# Recognizing a strand and a charged helix in an SOS regulon protein

This site asks a binder to solve two chemical problems at once. An exposed strand offers backbone hydrogen bonds among largely nonpolar side chains, while the helical surface beside it mixes lysines with aspartates. The target is the product of a DNA damage-inducible gene in the SOS regulon of Alteromonadales.

Target sequence: MAVIIKYVVERNGVEKMTFSSKKEADNYDKMLDVADQLTLMIKHAEPKMNEQQAENLGFYLSSQRNALQQVLKGQEFDASMIEDEE

Starting minibinder, 74 residues: KITLLIPFKIGGKTKTQPVELDLDSDDDDEDYDYRIEEISEPNPDEDDPNTTVIVIRLRNKKGRVMKVKIYFKQ

In silico complex, binder last:
Amino acid sequence: MAVIIKYVVERNGVEKMTFSSKKEADNYDKMLDVADQLTLMIKHAEPKMNEQQAENLGFYLSSQRNALQQVLKGQEFDASMIEDEE
Amino acid sequence: KITLLIPFKIGGKTKTQPVELDLDSDDDDEDYDYRIEEISEPNPDEDDPNTTVIVIRLRNKKGRVMKVKIYFKQ
Repeated sequence: MAVIIKYVVERNGVEKMTFSSKKEADNYDKMLDVADQLTLMIKHAEPKMNEQQAENLGFYLSSQRNALQQVLKGQEFDASMIEDEE
Repeated sequence: KITLLIPFKIGGKTKTQPVELDLDSDDDDEDYDYRIEEISEPNPDEDDPNTTVIVIRLRNKKGRVMKVKIYFKQ
């Protein structure tokens, strides 16, 4: 008998992503919370932006938080800072 | 960490399978510590009837849900 464990991150009753590692699921869970807050900030700055576009940008920035943090610290942006998405 | 003793039937007999779960966050953020809210009955997997699935719904202090799906393959 083999036992396999999967960790599913859910939002509003919808399964968003499945992981084999709880650490990765926890990280994704936190990334989604940050993405929601970034979406709110983007909509505040540009209220006329399409909702889906604002959500896509908030998600992108949260998924690239390492690059974002470097830029906020004064590092010049370079596309090589962007990590491949899962 | 906790150990769940998961009962299921094989050939009409109930057997207990221990499963270890880590419900705590890796960091000190207690808001992401999960507690068990619900454990499903054992059910056959939709894609493989020889696999039994148990779904555990976890909830943290922020109200976020994580599901742990445990597959028992024969």

The binder's fifth strand, including residues 65 to 73, pairs with the target from A2 to E10, while its loops and third strand meet the helical surface. Below, residues belong to the binder unless assigned to the target. All structures and outcomes come from computation, and none from experiment. Each candidate is made from the current lead, initially the starting design, and its replacements carry forward only if it ranks better.

1. With D27Q and K69Q, the candidate ranks about the same as the start. Salt bridges to target K30 and E15 disappear, but Q69 keeps its backbone bond to target K6. Binder D29 takes over the pairing with target K30, which may compensate.

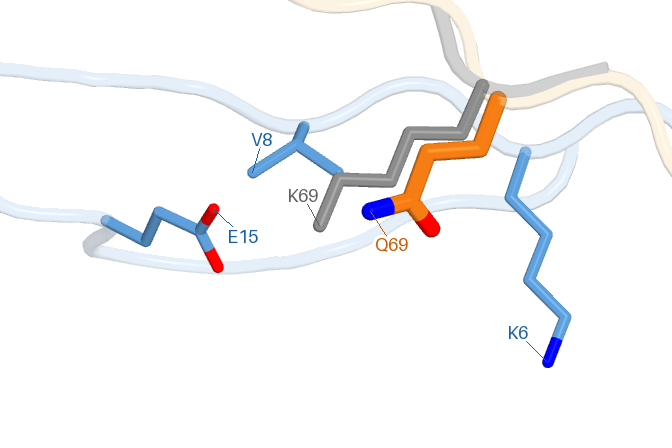
K69Q beside target K6, V8 and E15, with the old side chain gray, the new one orange and target residues blue. Dashes in these pictures mark polar contacts in a single prediction; the text goes by what most predictions agree on, which may be fewer bonds.

2. Y34A and K73W leave the ranking essentially unchanged. A34 gives up the hydrogen bond to target D29, and V65 loses its backbone bond to target E10. W73 stays paired with the strand and covers target A2 as well as I4, so added packing may offset these losses.

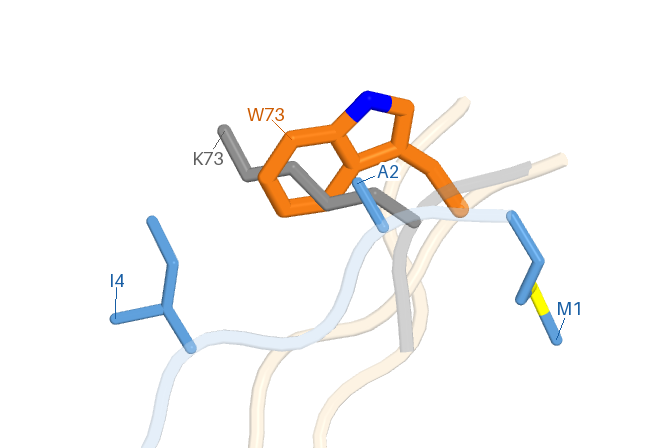
K73W with target M1, A2 and I4.

3. E20R, L21V, M66E and K69R make the design less likely to bind, by the model. M66 lies against target Y7 and A25, whereas E66 abandons them for a salt bridge to target K22. Since R69 keeps the bridge to target E15, putting charge at the nonpolar position 66 is a plausible cause, though it is not isolated.

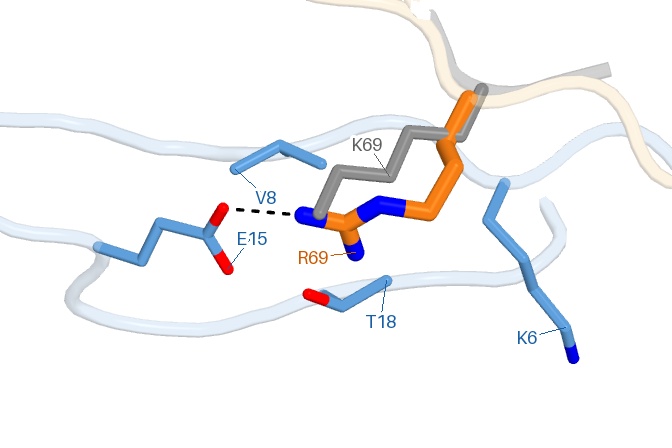
K69R with target K6, V8, E15 and T18.

4. The candidate bearing D24E, D26S, V68P and I70L ranks worse. P68 still touches target Y7, L70 rests on target I5 and S26 bonds to target K30, although Y34 releases target D29. These contacts explain little. Proline, which lacks an amide hydrogen, may unsettle the pairing strand.

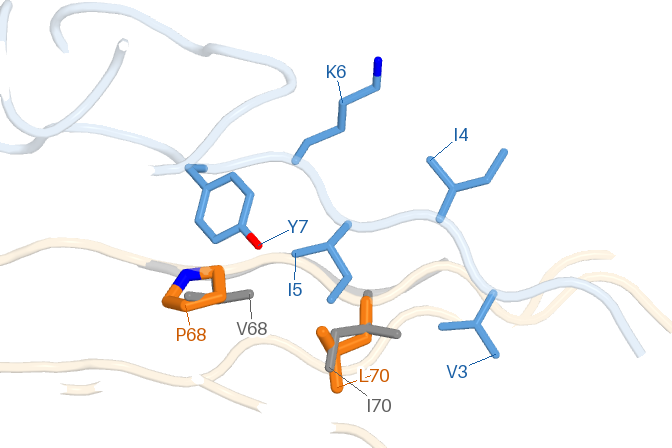
V68P and I70L along target V3 to Y7.

5. Y32K and K69E produce no clear change in rank. K32 leaves target K30 and D33, and E69 faces target E15 with a like charge where there was a salt bridge. Its backbone bond to target K6 and packing on V8 survive, suggesting that these matter more than charge at position 69.

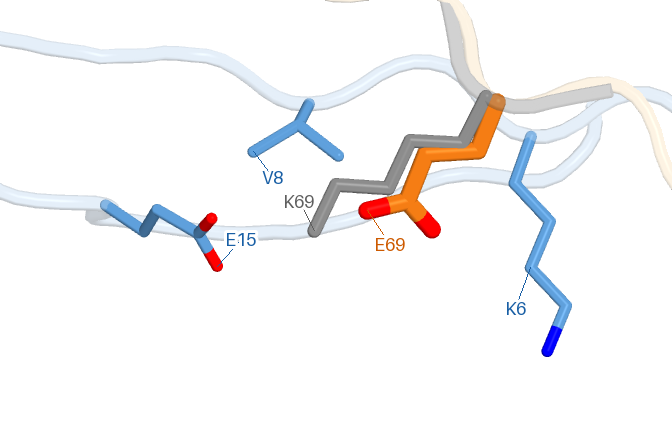
K69E with target K6, V8 and E15.

6. After R64N and K73S, the design is about as likely to bind, by the model. N64 exchanges a salt bridge to target D33 for a hydrogen bond and removes a positive charge from beside target R11. S73 keeps its backbone bond but no longer reaches target I4. Gains and losses may cancel.

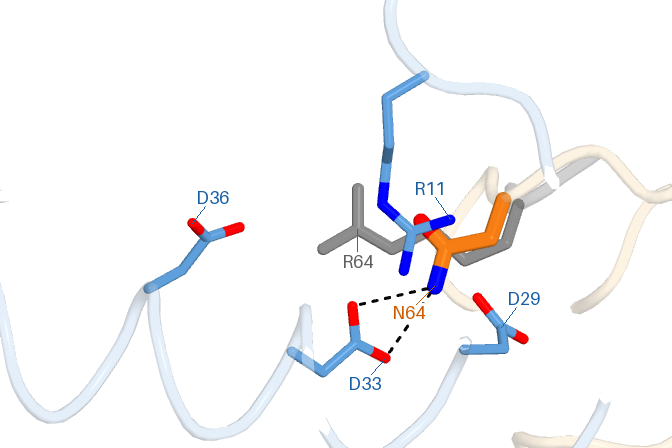
R64N among target R11, D29, D33 and D36.

7. Combining L21F and Y34R gives a near tie with the current lead. F21 only grazes target Y7. R34 replaces a hydrogen bond with salt bridges to target D26 and D29, but it also approaches target K22, where repulsion may consume the benefit.

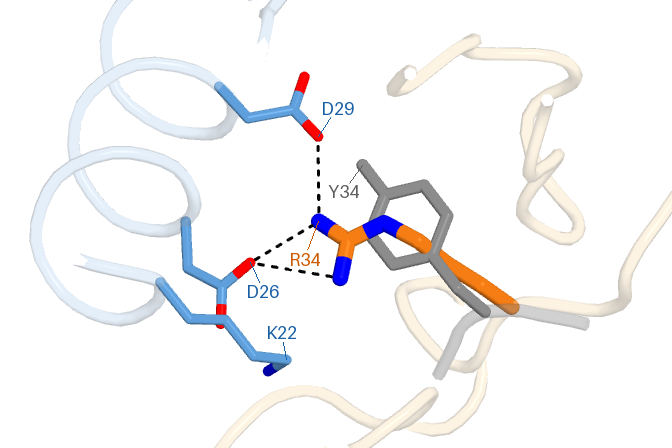
Y34R with target K22, D26 and D29.

8. With D26S and Y34Q, the candidate ranks better and becomes the current lead. The hydrogen bond from position 34 moves from target D29 to K22, and M66 now also lies against that lysine. A neutral amide plausibly suits this patch of mixed charge, while S26 removes an acid near target D26. Either change could contribute.

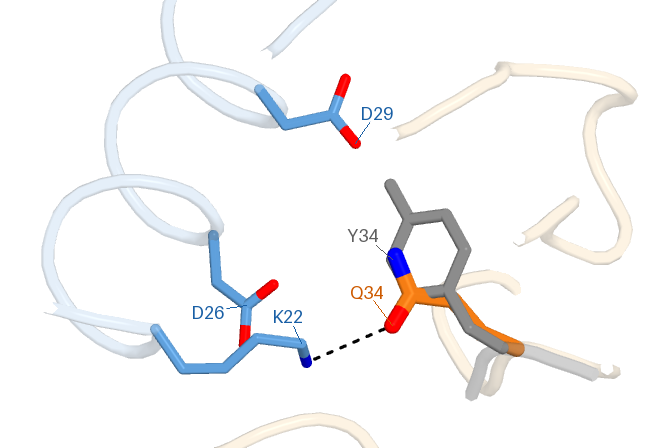
Y34Q with target K22, D26 and D29.

9. D22F, Y32F, R57L and K62R yield a design that is less likely to bind, by the model. F22 loses the backbone bond to target K22, and F32, lacking the hydroxyl, leaves target D33 and K30. R62 shifts its bridge from target D33 to D29, and position 57 stays off the interface. A looser hold on the helical surface is the probable cost.

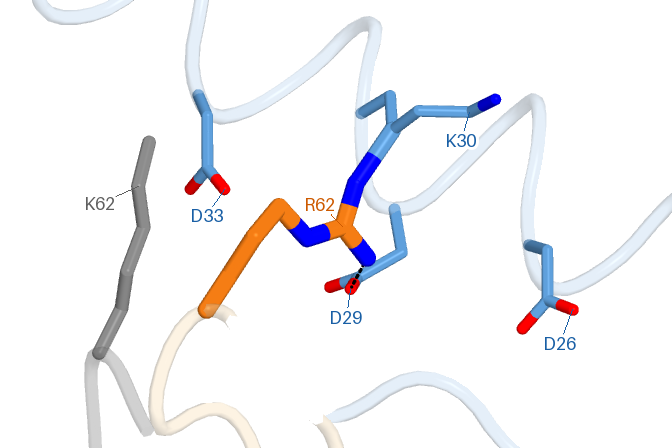
K62R with target D26, D29, K30 and D33.

10. The pair R64N and V65I ranks about level with the current lead. N64 avoids the like charge of target R11 but trades salt bridges to target D33 and D36 for a hydrogen bond to the former, perhaps an even exchange. I65 meets target E10 just as valine does.

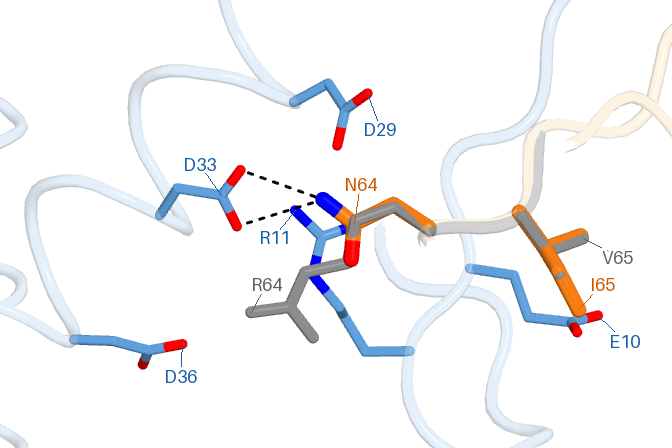
R64N and V65I with target E10, R11, D29, D33 and D36.

11. When K62S and K73M are introduced, the design ranks worse. Serine cannot keep the salt bridge to target D33, and backbone bonds from D22 and V65 also disappear. M73 adds packing on target A2, much as tryptophan does in candidate 2, so suspicion falls more on position 62.

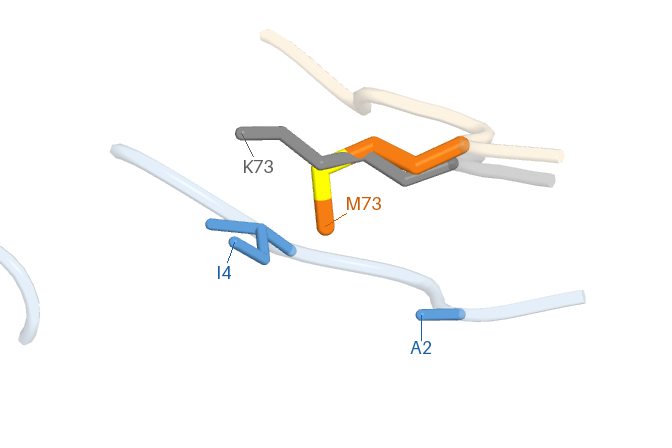
K73M with target A2 and I4.

12. K1G, T14S, S26D and P42G make little difference to the ranking. None of the new residues holds a lasting contact with the target. Because aspartate returns to position 26 without evident cost, Y34Q seems the likelier source of the gain in candidate 8.

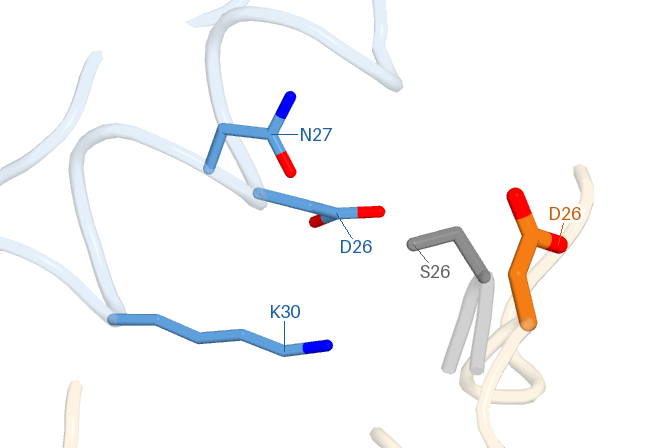
S26D near target D26, N27 and K30.

13. A candidate with R64D and K67W is about as likely to bind as the current lead, by the model. Reversing the charge at 64 creates a salt bridge to target R11 but sets an acid near target D29 and D33, apparently exchanging one repulsion for another. W67 replaces the bridge to target E10 with a hydrogen bond and packing.

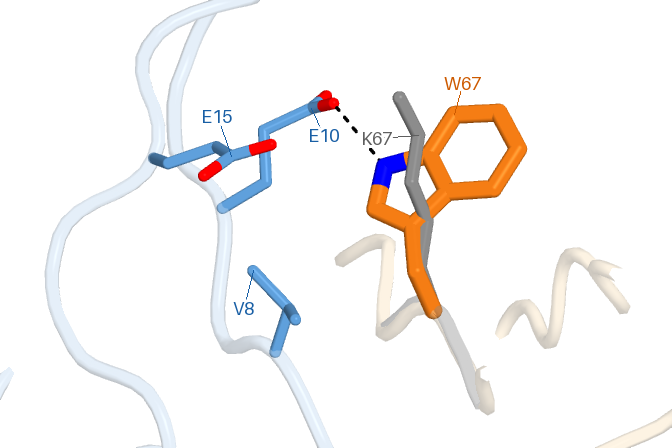
K67W with target V8, E10 and E15.

14. V68A and Y71H leave the rank roughly where it is. Alanine still reaches target Y7. Histidine preserves the backbone pairing and the packing on target I4 and K6, adding a hydrogen bond to the backbone of the former. Both positions seem to accept a smaller side chain that keeps these contacts.

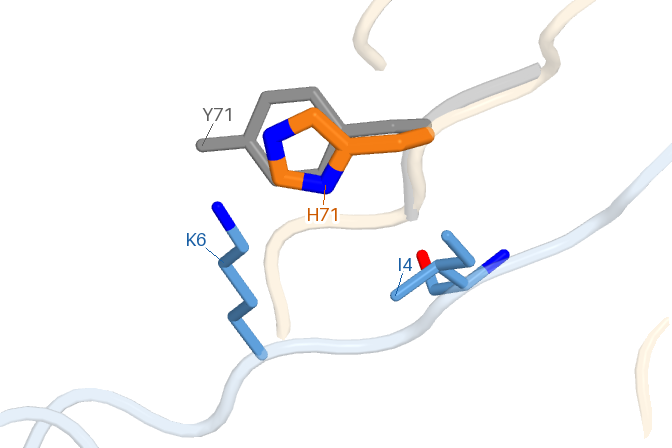
Y71H with target I4 and K6.

15. I6L, F8L, R64N and I's substitution for valine, V65I, make the design more likely to bind, by the model, and it becomes the current lead. N64 and I65 repeat their contacts from candidate 10, where they bring no gain, which implicates the leucines, alone or in combination with them. L8 touches target M1 as phenylalanine does and L6 has no lasting target contact, so the contacts do not explain the improvement.

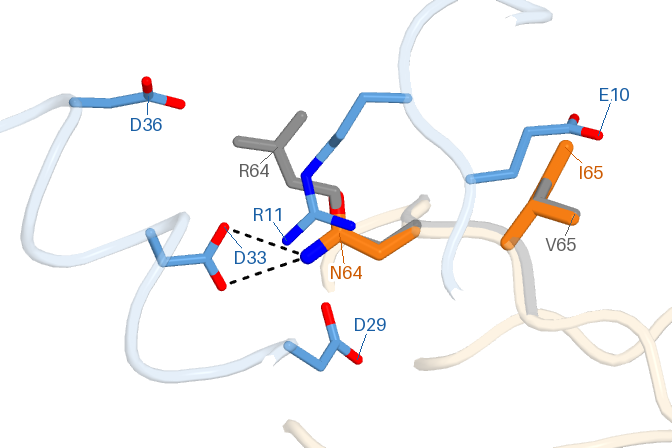
R64N and V65I beside target E10, R11, D29, D33 and D36.

16. With T16S and K67L, the ranking holds steady. L67 gives up the salt bridge to target E10 and settles against target V8, keeping its backbone bond. R57 now pairs with target E10, possibly covering the loss, and position 16 remains outside the interface.

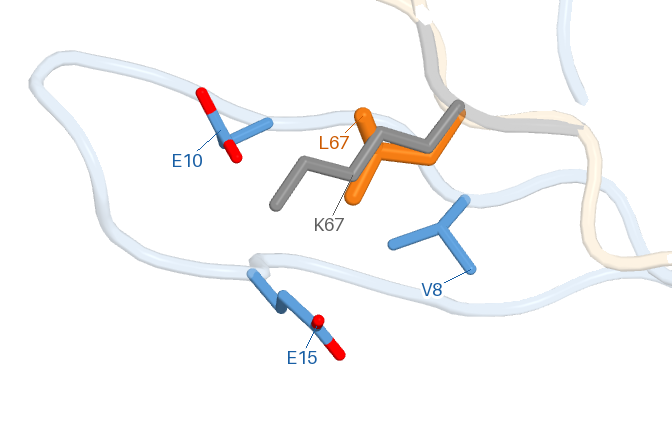
K67L with target V8, E10 and E15.

17. The set N60M, I65V, K67R and K73L ranks worse. R67 and L73 retain their predecessors' contacts, but V65 loses the backbone bond to target E10. M60 brushes the helical surface, while D22 and Y32 lose hydrogen bonds to target K22 and D33. Disturbance there may be responsible, though no single replacement can be blamed.

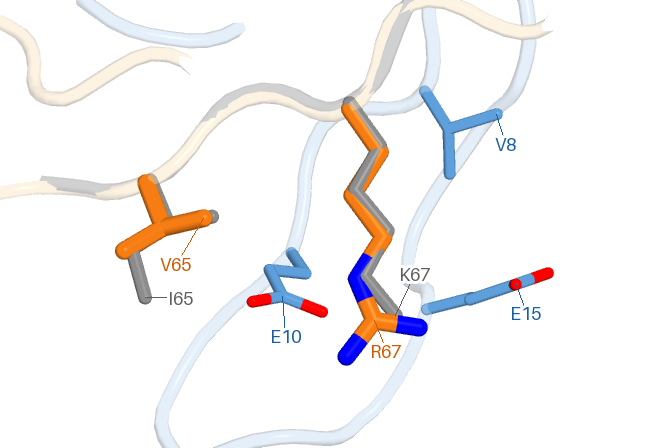
K67R and I65V with target V8, E10 and E15.

18. N64T, M66I, K69P and F72H leave the design less likely to bind, by the model. T64 moves from target R11 and D33 to D29, I66 leaves target K22 and A25, and both H72 and L8 lose target M1. P69 keeps a backbone bond but may strain the strand. Any of these could contribute.

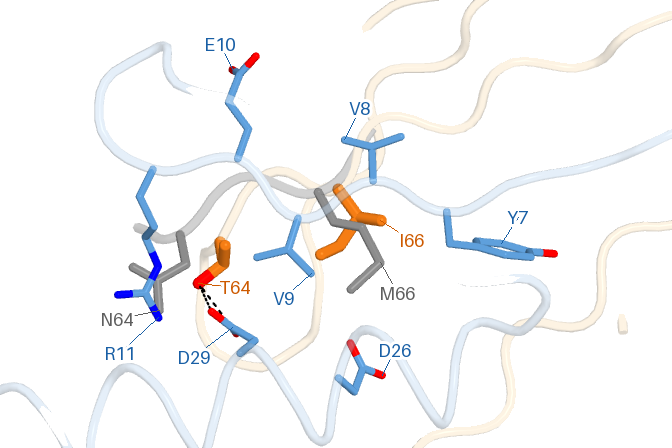
M66I and N64T with target Y7 to R11, D26 and D29.

19. Carrying I10L and P42G, the candidate ranks worse. Position 10 loses its faint contact with target M1, and L8 also comes away from that methionine. P42G is tolerated in candidate 12, so altered packing around L10 is the likelier explanation.

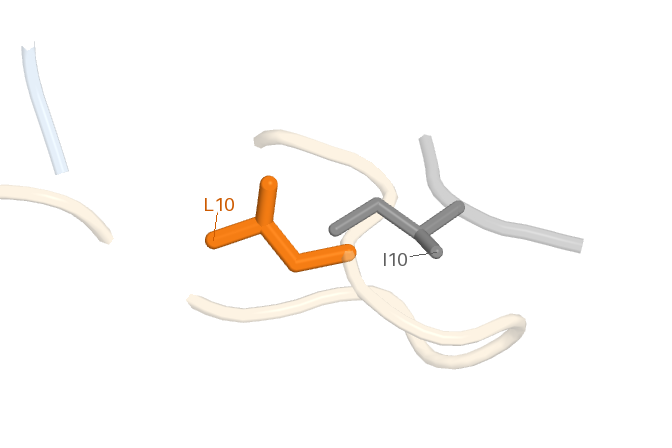
I10L, with the old binder laid onto the new pose and no target residue near enough to draw.

The best design is candidate 15, which carries I6L, F8L, D26S, Y34Q, R64N and V65I. It ranks better than the start, and its interface is predicted with confidence.

Final sequence: KITLLLPLKIGGKTKTQPVELDLDSSDDDEDYDQRIEEISEPNPDEDDPNTTVIVIRLRNKKGNIMKVKIYFKQ

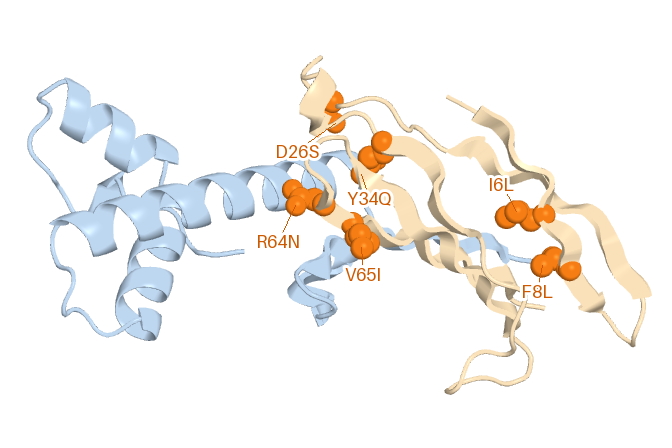
The final complex, with the target pale blue, the binder pale orange and side chains that differ from the start as orange spheres.

The predictions favor a regular strand whose positions 65, 67, 69, 71 and 73 pair with the backbone of target E10, V8, K6, I4 and A2. Side chains here can vary, and the salt bridges from 67 and 69 appear dispensable. The favored nonpolar contacts are M66 against target Y7, K22 and A25, a small aliphatic residue at 68 against target Y7, and L8 and F72 against target M1, with I10 retained nearby.

Toward the helical surface, the predictions favor a neutral amide at 34, accept another at 64, and are best served by keeping K62 and the backbone bond from D22 to target K22. A charge at 34 or 64 meets repulsion as well as attraction and shows no advantage. Proline in the pairing strand, replacement of M66 and loss of the L8 contact with target M1 are best avoided, although each is seen only alongside other changes.